The starting design is a 121-residue nanobody modelled against the ribosomal silencing factor RsfS from Verrucomicrobiota. Every structure and outcome here is a computed prediction, and no binding has been measured.

Target sequence: MKKPSGLALAKLCREISLDKKALNPVIIDLRNIASMTDYFVIVSAQSEPQLKAIANALEKTLKDDHGVRPIATDGFPASQWIVVDYGDVLVHIFHETKRKMYALEELWGDAPVIA

Starting design: QVQLVESGGGLVQAGGSLRLSCAASGFTASLYFMWWYRQAPGKEREWVAAIMNLRGRTWYADSVKGRFTISRDNAKNTVYLQMNSLKPEDTAVYYCNVLFSDDRGNLYQYWGQGTQVTVSA

A model of the two together, with the target as the first chain:
Amino acid sequence: MKKPSGLALAKLCREISLDKKALNPVIIDLRNIASMTDYFVIVSAQSEPQLKAIANALEKTLKDDHGVRPIATDGFPASQWIVVDYGDVLVHIFHETKRKMYALEELWGDAPVIA
Amino acid sequence: QVQLVESGGGLVQAGGSLRLSCAASGFTASLYFMWWYRQAPGKEREWVAAIMNLRGRTWYADSVKGRFTISRDNAKNTVYLQMNSLKPEDTAVYYCNVLFSDDRGNLYQYWGQGTQVTVSA
């Protein structure tokens, strides 16, 4: 079975995040605006432990069930912003009180948002 | 207080080069995402290039790919935009922007003041 990429990977990241009770997920389609990253997935968490749980669930589930590993992660150990980089999908996990979703969405102008 | 100061703009003939700098002060970041926008008079703001301190990952708009290079000097807390093979269409005010977390986990976004780049035919 082909490893998920692009929109399929972005949607899978959203689903795994929702299984860990992430809030307000959005997918930003960067294909028509950025040349390197096809999608941002932006989700919120209510606490630092939940932030870490979402990141861990992404990494474990994608590795174990789909054979997909991140290129990089950052935002550990105490950040309220964690980034998991899958190449064509970049997952941003923000603490809900610190979320800068409006700034990231503004950054990319008219990029389509997939709820 | 966090401050972003752009410099390096100016007037240059087509085919020339400029190097823009975005010097950041007032923060210590474990994670940041910094990028350049530009805006020409009467046009929408357009992103140009971005860099993340996570493994030095970079992104470029198609209009500048192969001509512009973004880089960073972490010792100076400065991000650069090397602009080669400049065209009149690159004429704009160039802004830097940063999204960063401080050492206590607080998250911020800041804009610089802008620097003018003018490319004559």

Numbering runs sequentially along each chain, without an antibody scheme. The binder's L31 and F33 in CDR1, and L99 and L107 in CDR3, surround target W81. In CDR2, M52, L54 and R55 lie along the target strands bearing A72 and V83, while R57 and W59 hydrogen-bond to target T37. Framework Y37 and W47 reach target L107 and W108, respectively. Each design mutates the best so far, the incumbent, and is compared with it.

## Design 1: L54K

Problem: Does L54K improve predicted complementarity with the target?

Solution: No, predicted binding worsens. The CDR2 leucine rests on target A72, T73, D74 and V83, whereas the lysine variant cannot be placed reliably. Despite the nearby aspartate, this partly nonpolar patch probably suits a branched hydrocarbon better than a flexible, charged chain.

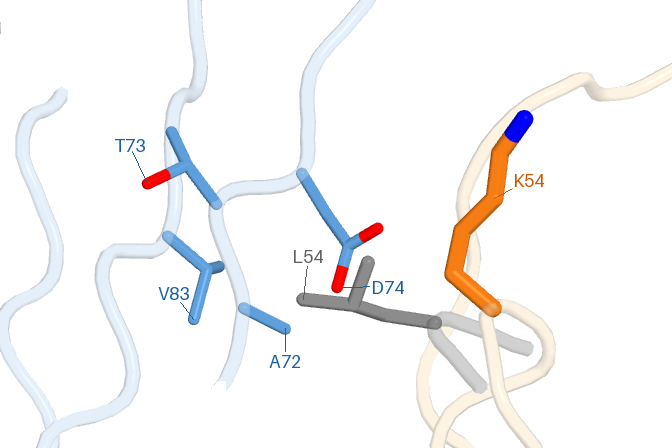
L54K beside target A72, T73, D74 and V83, with the old side chain gray, the new one orange and target residues blue. The close-ups each come from a single predicted structure, whose polar contacts are dashed; a bond that most other predictions lack is treated as absent in the text.

## Design 2: L31A

Problem: Is L31A predicted to be a help, a hindrance, or neither?

Solution: A major hindrance. In CDR1, leucine lies against target D74 and W81; with alanine, no dependable complex emerges. A methyl group is probably too short to cover the tryptophan ring.

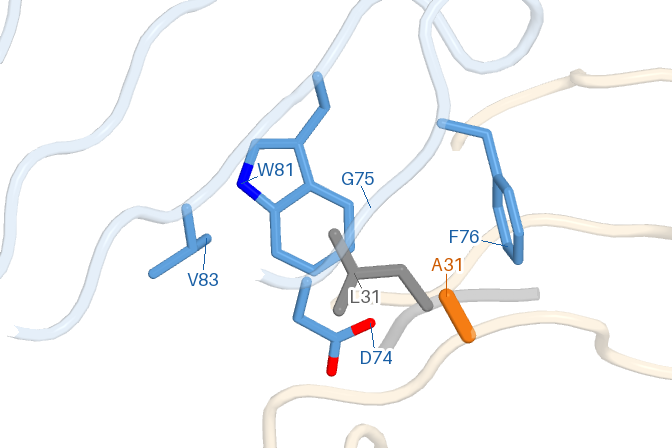
L31A with target D74, W81 and V83.

## Design 3: W59L/L99W

Problem: How does W59L/L99W change predicted binding?

Solution: It erodes it severely. Binder W59 hydrogen-bonds to target T37 and touches L90, while binder L99 meets target W81 and F94. The variant has no trustworthy pose. Removing a hydrogen-bond donor or crowding the aromatic patch could be responsible, but this pair cannot separate the two.

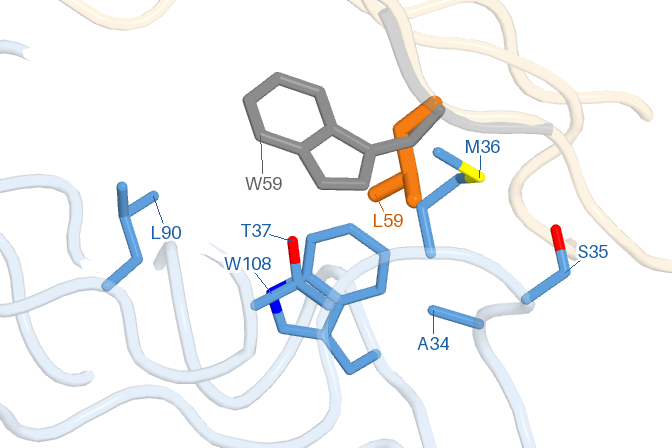
W59L overlaid on the earlier pose, near target A34, T37, L90 and W108.

## Design 4: F33I

Problem: Does F33I make this a better binder in the model?

Solution: Yes, it does, and it becomes the incumbent. The CDR1 phenylalanine touches target F40, W81 and W108, whereas isoleucine keeps only W81. Binder W35 now reaches target W108, though binder R57 stops packing against target D85. The smaller hydrophobic side chain may let its neighbours settle better.

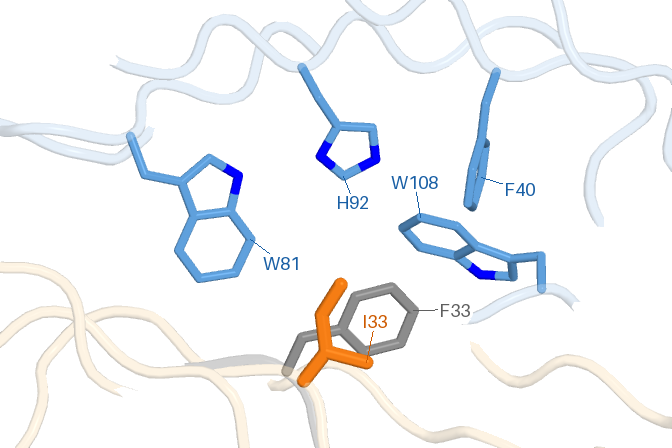
F33I among target F40, W81, H92 and W108.

## Design 5: S30R/S101T

Problem: Does S30R/S101T improve the modelled fit to the target?

Solution: Yes, predicted binding improves, and both mutations are kept. In CDR1, S30 only grazes target D74, while arginine reaches far enough to hydrogen-bond to the backbone of target F76 and A78. In CDR3, threonine's extra methyl accompanies a firmer contact with target W81, which serine merely brushes. Either mutation, or both, could supply the gain.

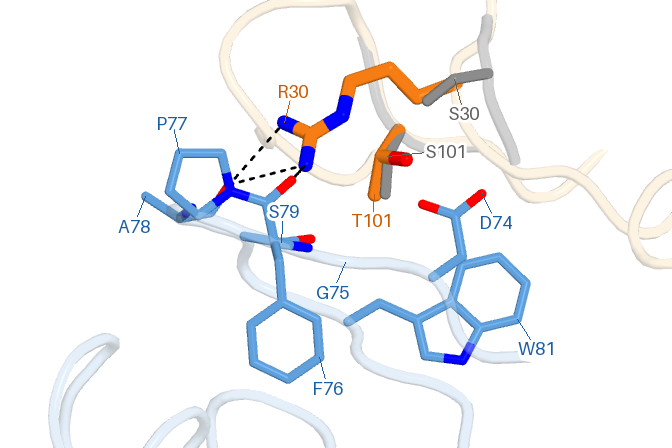
S30R/S101T with target D74, F76, A78 and W81.

## Design 6: L54R

Problem: What is the computed verdict on L54R: help, hindrance, or neither?

Solution: A serious hindrance. Arginine forms a salt bridge with target D74 but gives up leucine's packing on A72, T73 and V83. Binder R55 loses its salt bridge to target D85, and CDR3 loses backbone hydrogen bonds to target Q80 and K98. As with lysine, a positive charge seems a poor substitute for nonpolar packing here.

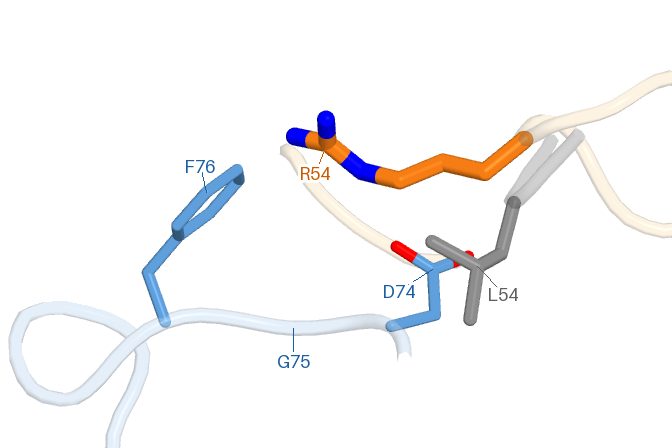
L54R near target D74, G75 and F76, with the old binder overlaid on the new pose.

## Design 7: R55F

Problem: What does R55F do to predicted binding?

Solution: It weakens it sharply. The CDR2 arginine lies along target I71 and A72 and pairs with D85; phenylalanine retains only A72. Contact with target L104 also passes from binder L99 to W35. A rigid ring may be unable to replace a long, flexible side chain with a polar tip.

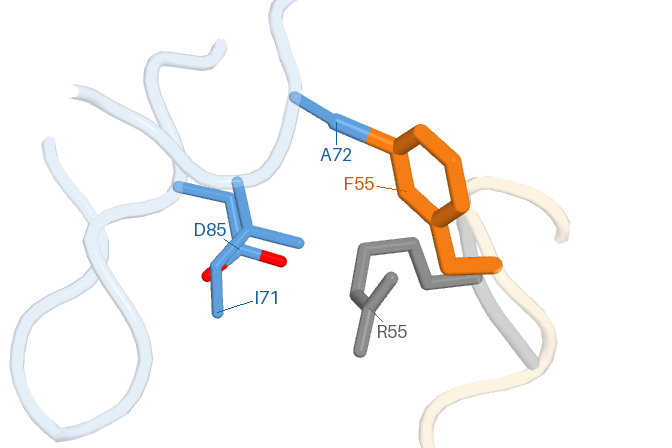
R55F beside target I71, A72 and D85.

## Design 8: Q109L

Problem: Is Q109L expected to make a better binder?

Solution: Yes, and it joins the incumbent. At this CDR3 position, glutamine touches target Y102, while leucine covers both Y102 and target L107, plausibly a better match for those hydrophobic helix residues. Binder L54 gains contact with target D74, and binder R57 leaves target L90. Binder R55 loses its salt bridge to target D85, so that pairing appears dispensable.

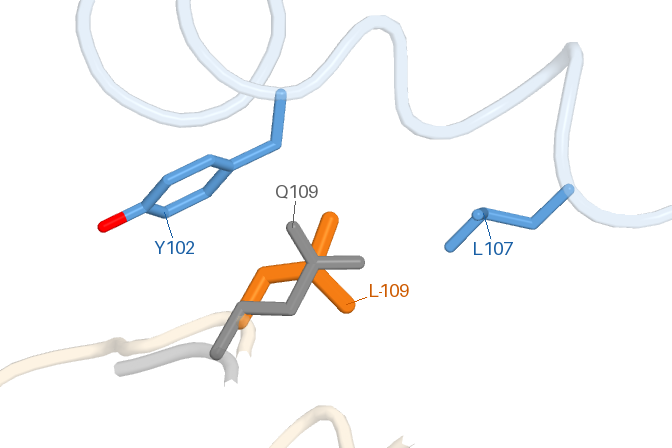
Q109L against target Y102 and L107.

## Design 9: L107V

Problem: Does L107V improve complementarity at the predicted interface?

Solution: No, modelled binding worsens greatly. The binder's CDR3 leucine packs against target W81, F94 and K98, and its backbone hydrogen-bonds to Q80 and K98. Valine touches Q80, W81 and K98 but loses F94 and those bonds, perhaps because it is shorter and branches nearer the backbone. Binder R30 also releases the target backbone. Added salt bridges, from binder R55 to target D85 and binder R57 to target D38, do not compensate.

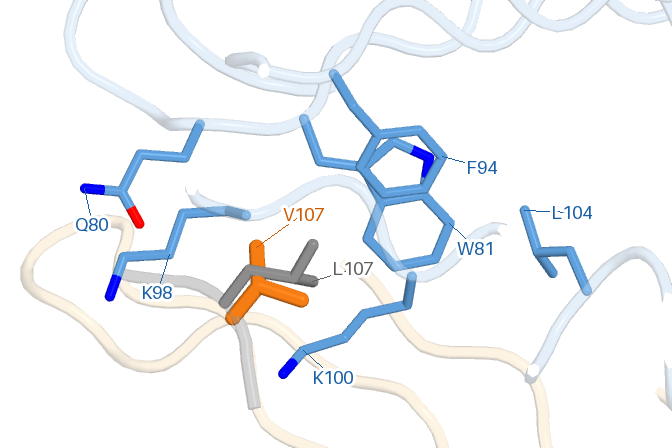
L107V with target Q80, W81, F94 and K98.

## Design 10: Y108F

Problem: Would Y108F help predicted binding, hinder it, or do neither?

Solution: It hinders it badly. The CDR3 tyrosine only skims target Y102, and phenylalanine makes no lasting target contact. Hydrogen bonds disappear from binder R30 to target A78 and from binder W59 to target T37. The local contacts do not explain so large an effect from removing a hydroxyl.

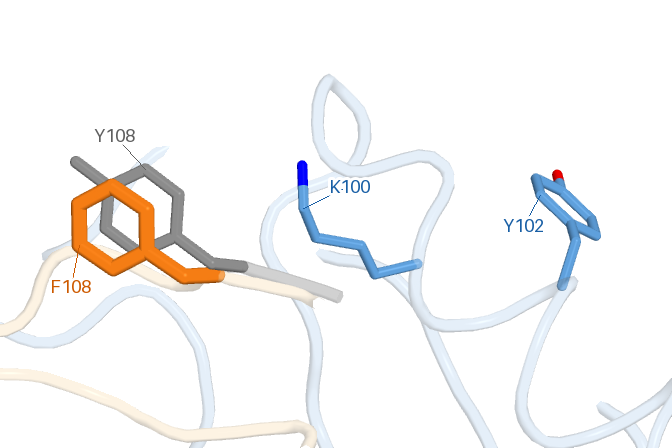
Y108F near target K100 and Y102.

## Design 11: L54V/L109I

Problem: How does L54V/L109I alter computed binding?

Solution: It erodes it heavily. At binder position 54, valine keeps target D74 but loses A72 and V83. At 109, isoleucine leaves target Y102 and L107 and just brushes K100 and A103. Binder R30, W35 and Y37 lose contacts too. Leucine's shape may matter at both sites, though neither mutation can be blamed separately.

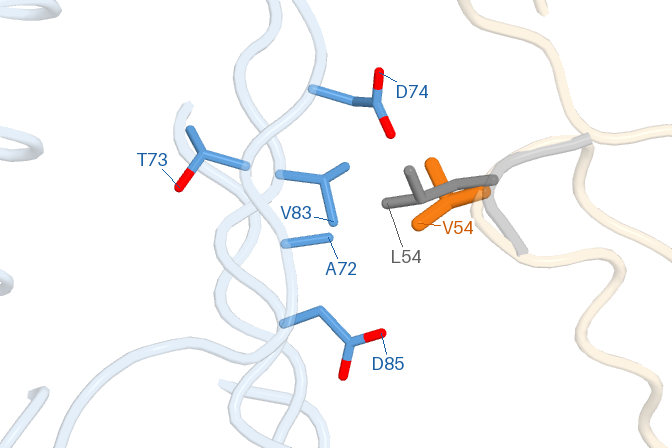
L54V beside target A72, D74 and V83.

## Design 12: F100I

Problem: Does F100I give a better binder, according to the model?

Solution: No, a much worse one. The CDR3 phenylalanine has only marginal contact with target W81, yet the isoleucine variant finds no reliable pose. Target contacts leave this unexplained; the ring may support the binder's own loop.

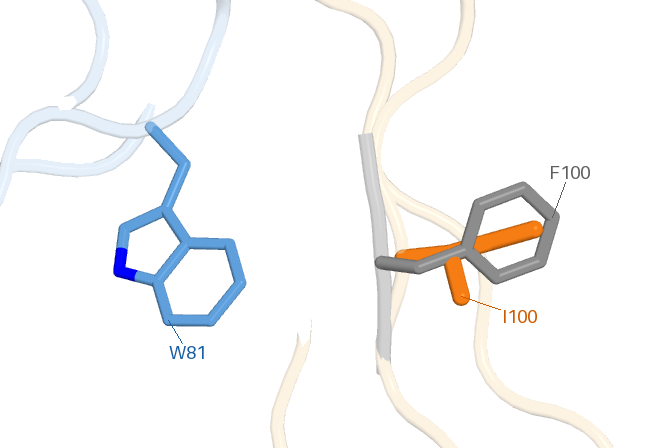
F100I overlaid on the earlier pose, beside target W81.

## Design 13: R57S/L107N

Problem: Does R57S/L107N improve the computed fit at the interface?

Solution: No, predicted binding falls steeply, and the pose becomes uncertain. Binder R57 hydrogen-bonds to target T37 and the backbone of M36 and G87, and forms a salt bridge with D85. Binder L107 sits against target W81, F94 and K98. Serine lacks arginine's reach and charge, and asparagine puts a polar group against aromatic rings, so either could be costly.

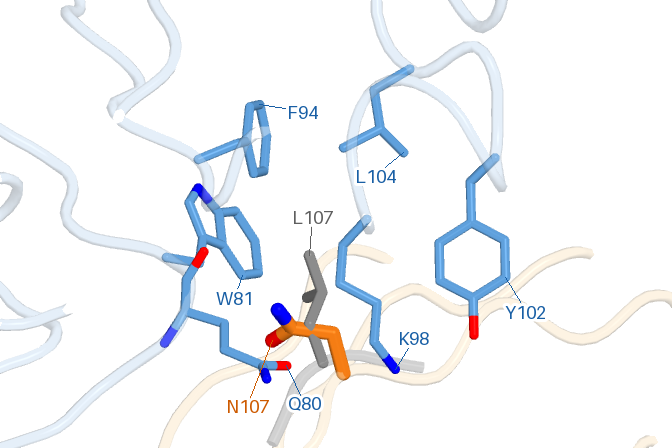
L107N overlaid on the earlier pose, among target Q80, W81, F94 and K98.

## Design 14: Y32V/F100Y

Problem: Is Y32V/F100Y a predicted help, a hindrance, or neither?

Solution: A large hindrance. Binder Y32 in CDR1 and F100 in CDR3 each only graze target W81, but the variant cannot be positioned with confidence. These slight contacts do not account for the result, and the two mutations' effects cannot be separated.

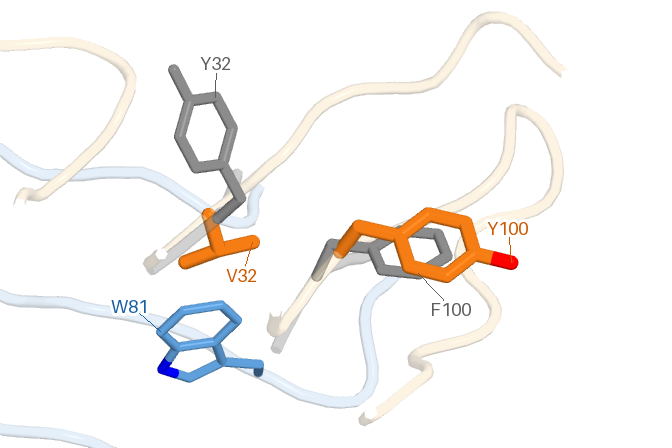
Y32V/F100Y overlaid on the earlier pose, near target W81.

## Design 15: W59L

Problem: What does W59L alone do to modelled binding?

Solution: It undermines it severely. In the incumbent, this CDR2 tryptophan spans target A34, T37, F40, L90 and W108 and hydrogen-bonds to T37. The leucine variant yields no credible pose, probably because it lacks both the broad ring and its NH donor. The mutation is thus damaging even without L99W.

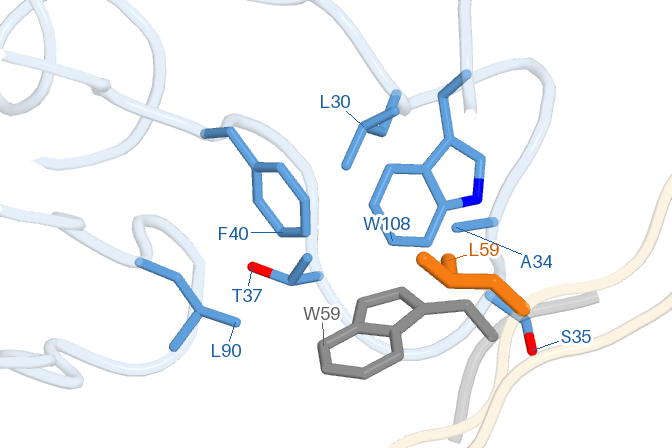
W59L among target A34, T37, F40, L90 and W108.

## Design 16: Y32S

Problem: Is the binder predicted to be better with Y32S?

Solution: No, it is far worse. Tyrosine and serine alike make only glancing contact with target W81. Binder R30 gains a salt bridge to target D74 but loses its hydrogen bond to A78. Binder W35 leaves target W108, and binder W59 loses its hydrogen bond to target T37. The effect looks indirect, perhaps through the shape of CDR1.

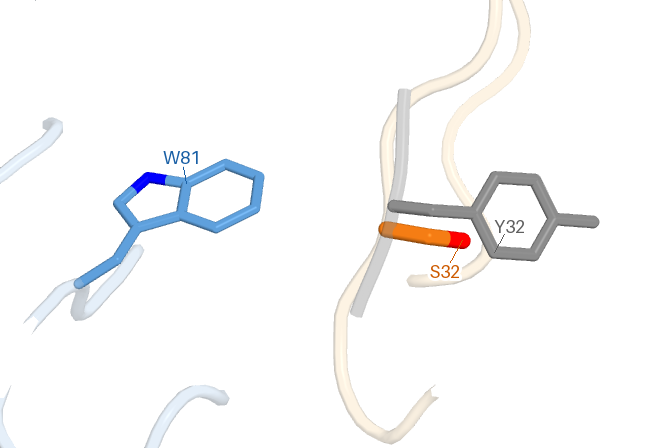
Y32S beside target W81.

## Design 17: L99Q

Problem: Does L99Q improve predicted complementarity with RsfS?

Solution: No, expected binding worsens dramatically. The CDR3 leucine nestles against target W81, F94 and L104, while glutamine leaves the complex without a dependable pose. Burying a polar amide in this hydrophobic patch is the likely cost.

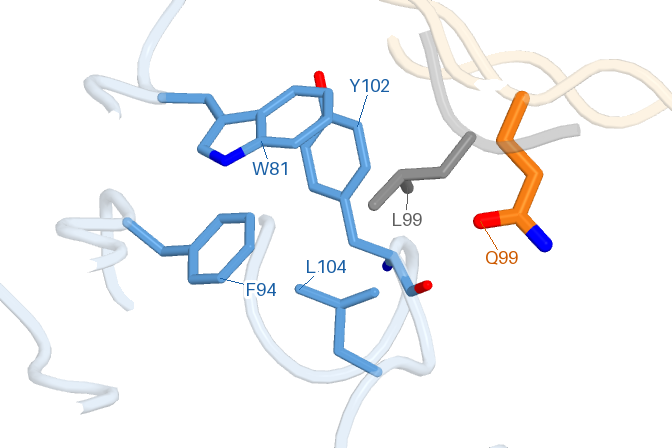
L99Q with target W81, F94, Y102 and L104.

## What the target wants

The best design carries S30R/F33I/S101T/Q109L. It is predicted to bind far better than the starting design, with a confidently modelled interface.

Final design: QVQLVESGGGLVQAGGSLRLSCAASGFTARLYIMWWYRQAPGKEREWVAAIMNLRGRTWYADSVKGRFTISRDNAKNTVYLQMNSLKPEDTAVYYCNVLFTDDRGNLYLYWGQGTQVTVSA

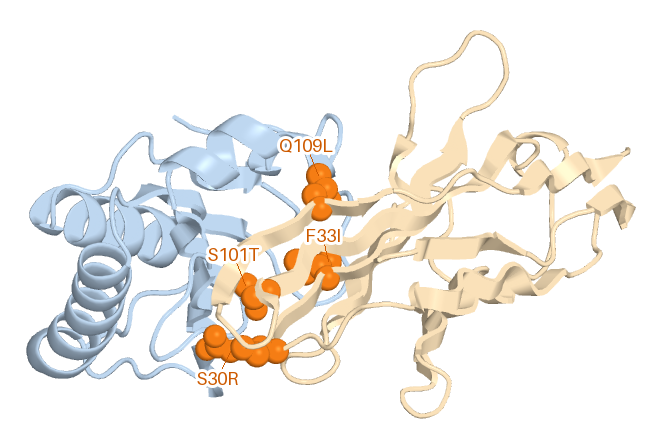
The whole final complex, with the target pale blue, the binder pale orange and side chains that differ from the start as orange spheres.

The predictions favor well-fitted aliphatic side chains around target W81 and its hydrophobic neighbours: leucine at binder positions 31, 99 and 107, and isoleucine over phenylalanine at 33. Leucine is also preferred at binder 54, against target A72 and V83, and at 109, against target Y102 and L107. Binder 59 calls for tryptophan, which combines broad packing with a hydrogen bond to target T37.

At the polar edges, the models favor keeping binder R55 beside target I71 and A72. Binder R57, bonded to target T37 and D85, and the pair R30 and T101 also look useful, though none is tested alone.

The predictions argue against shortening the interface leucines, placing polar or charged groups on hydrophobic patches, and trading packing for salt bridges. They also favor leaving binder Y32, F100 and Y108 intact, even though these hardly touch the target.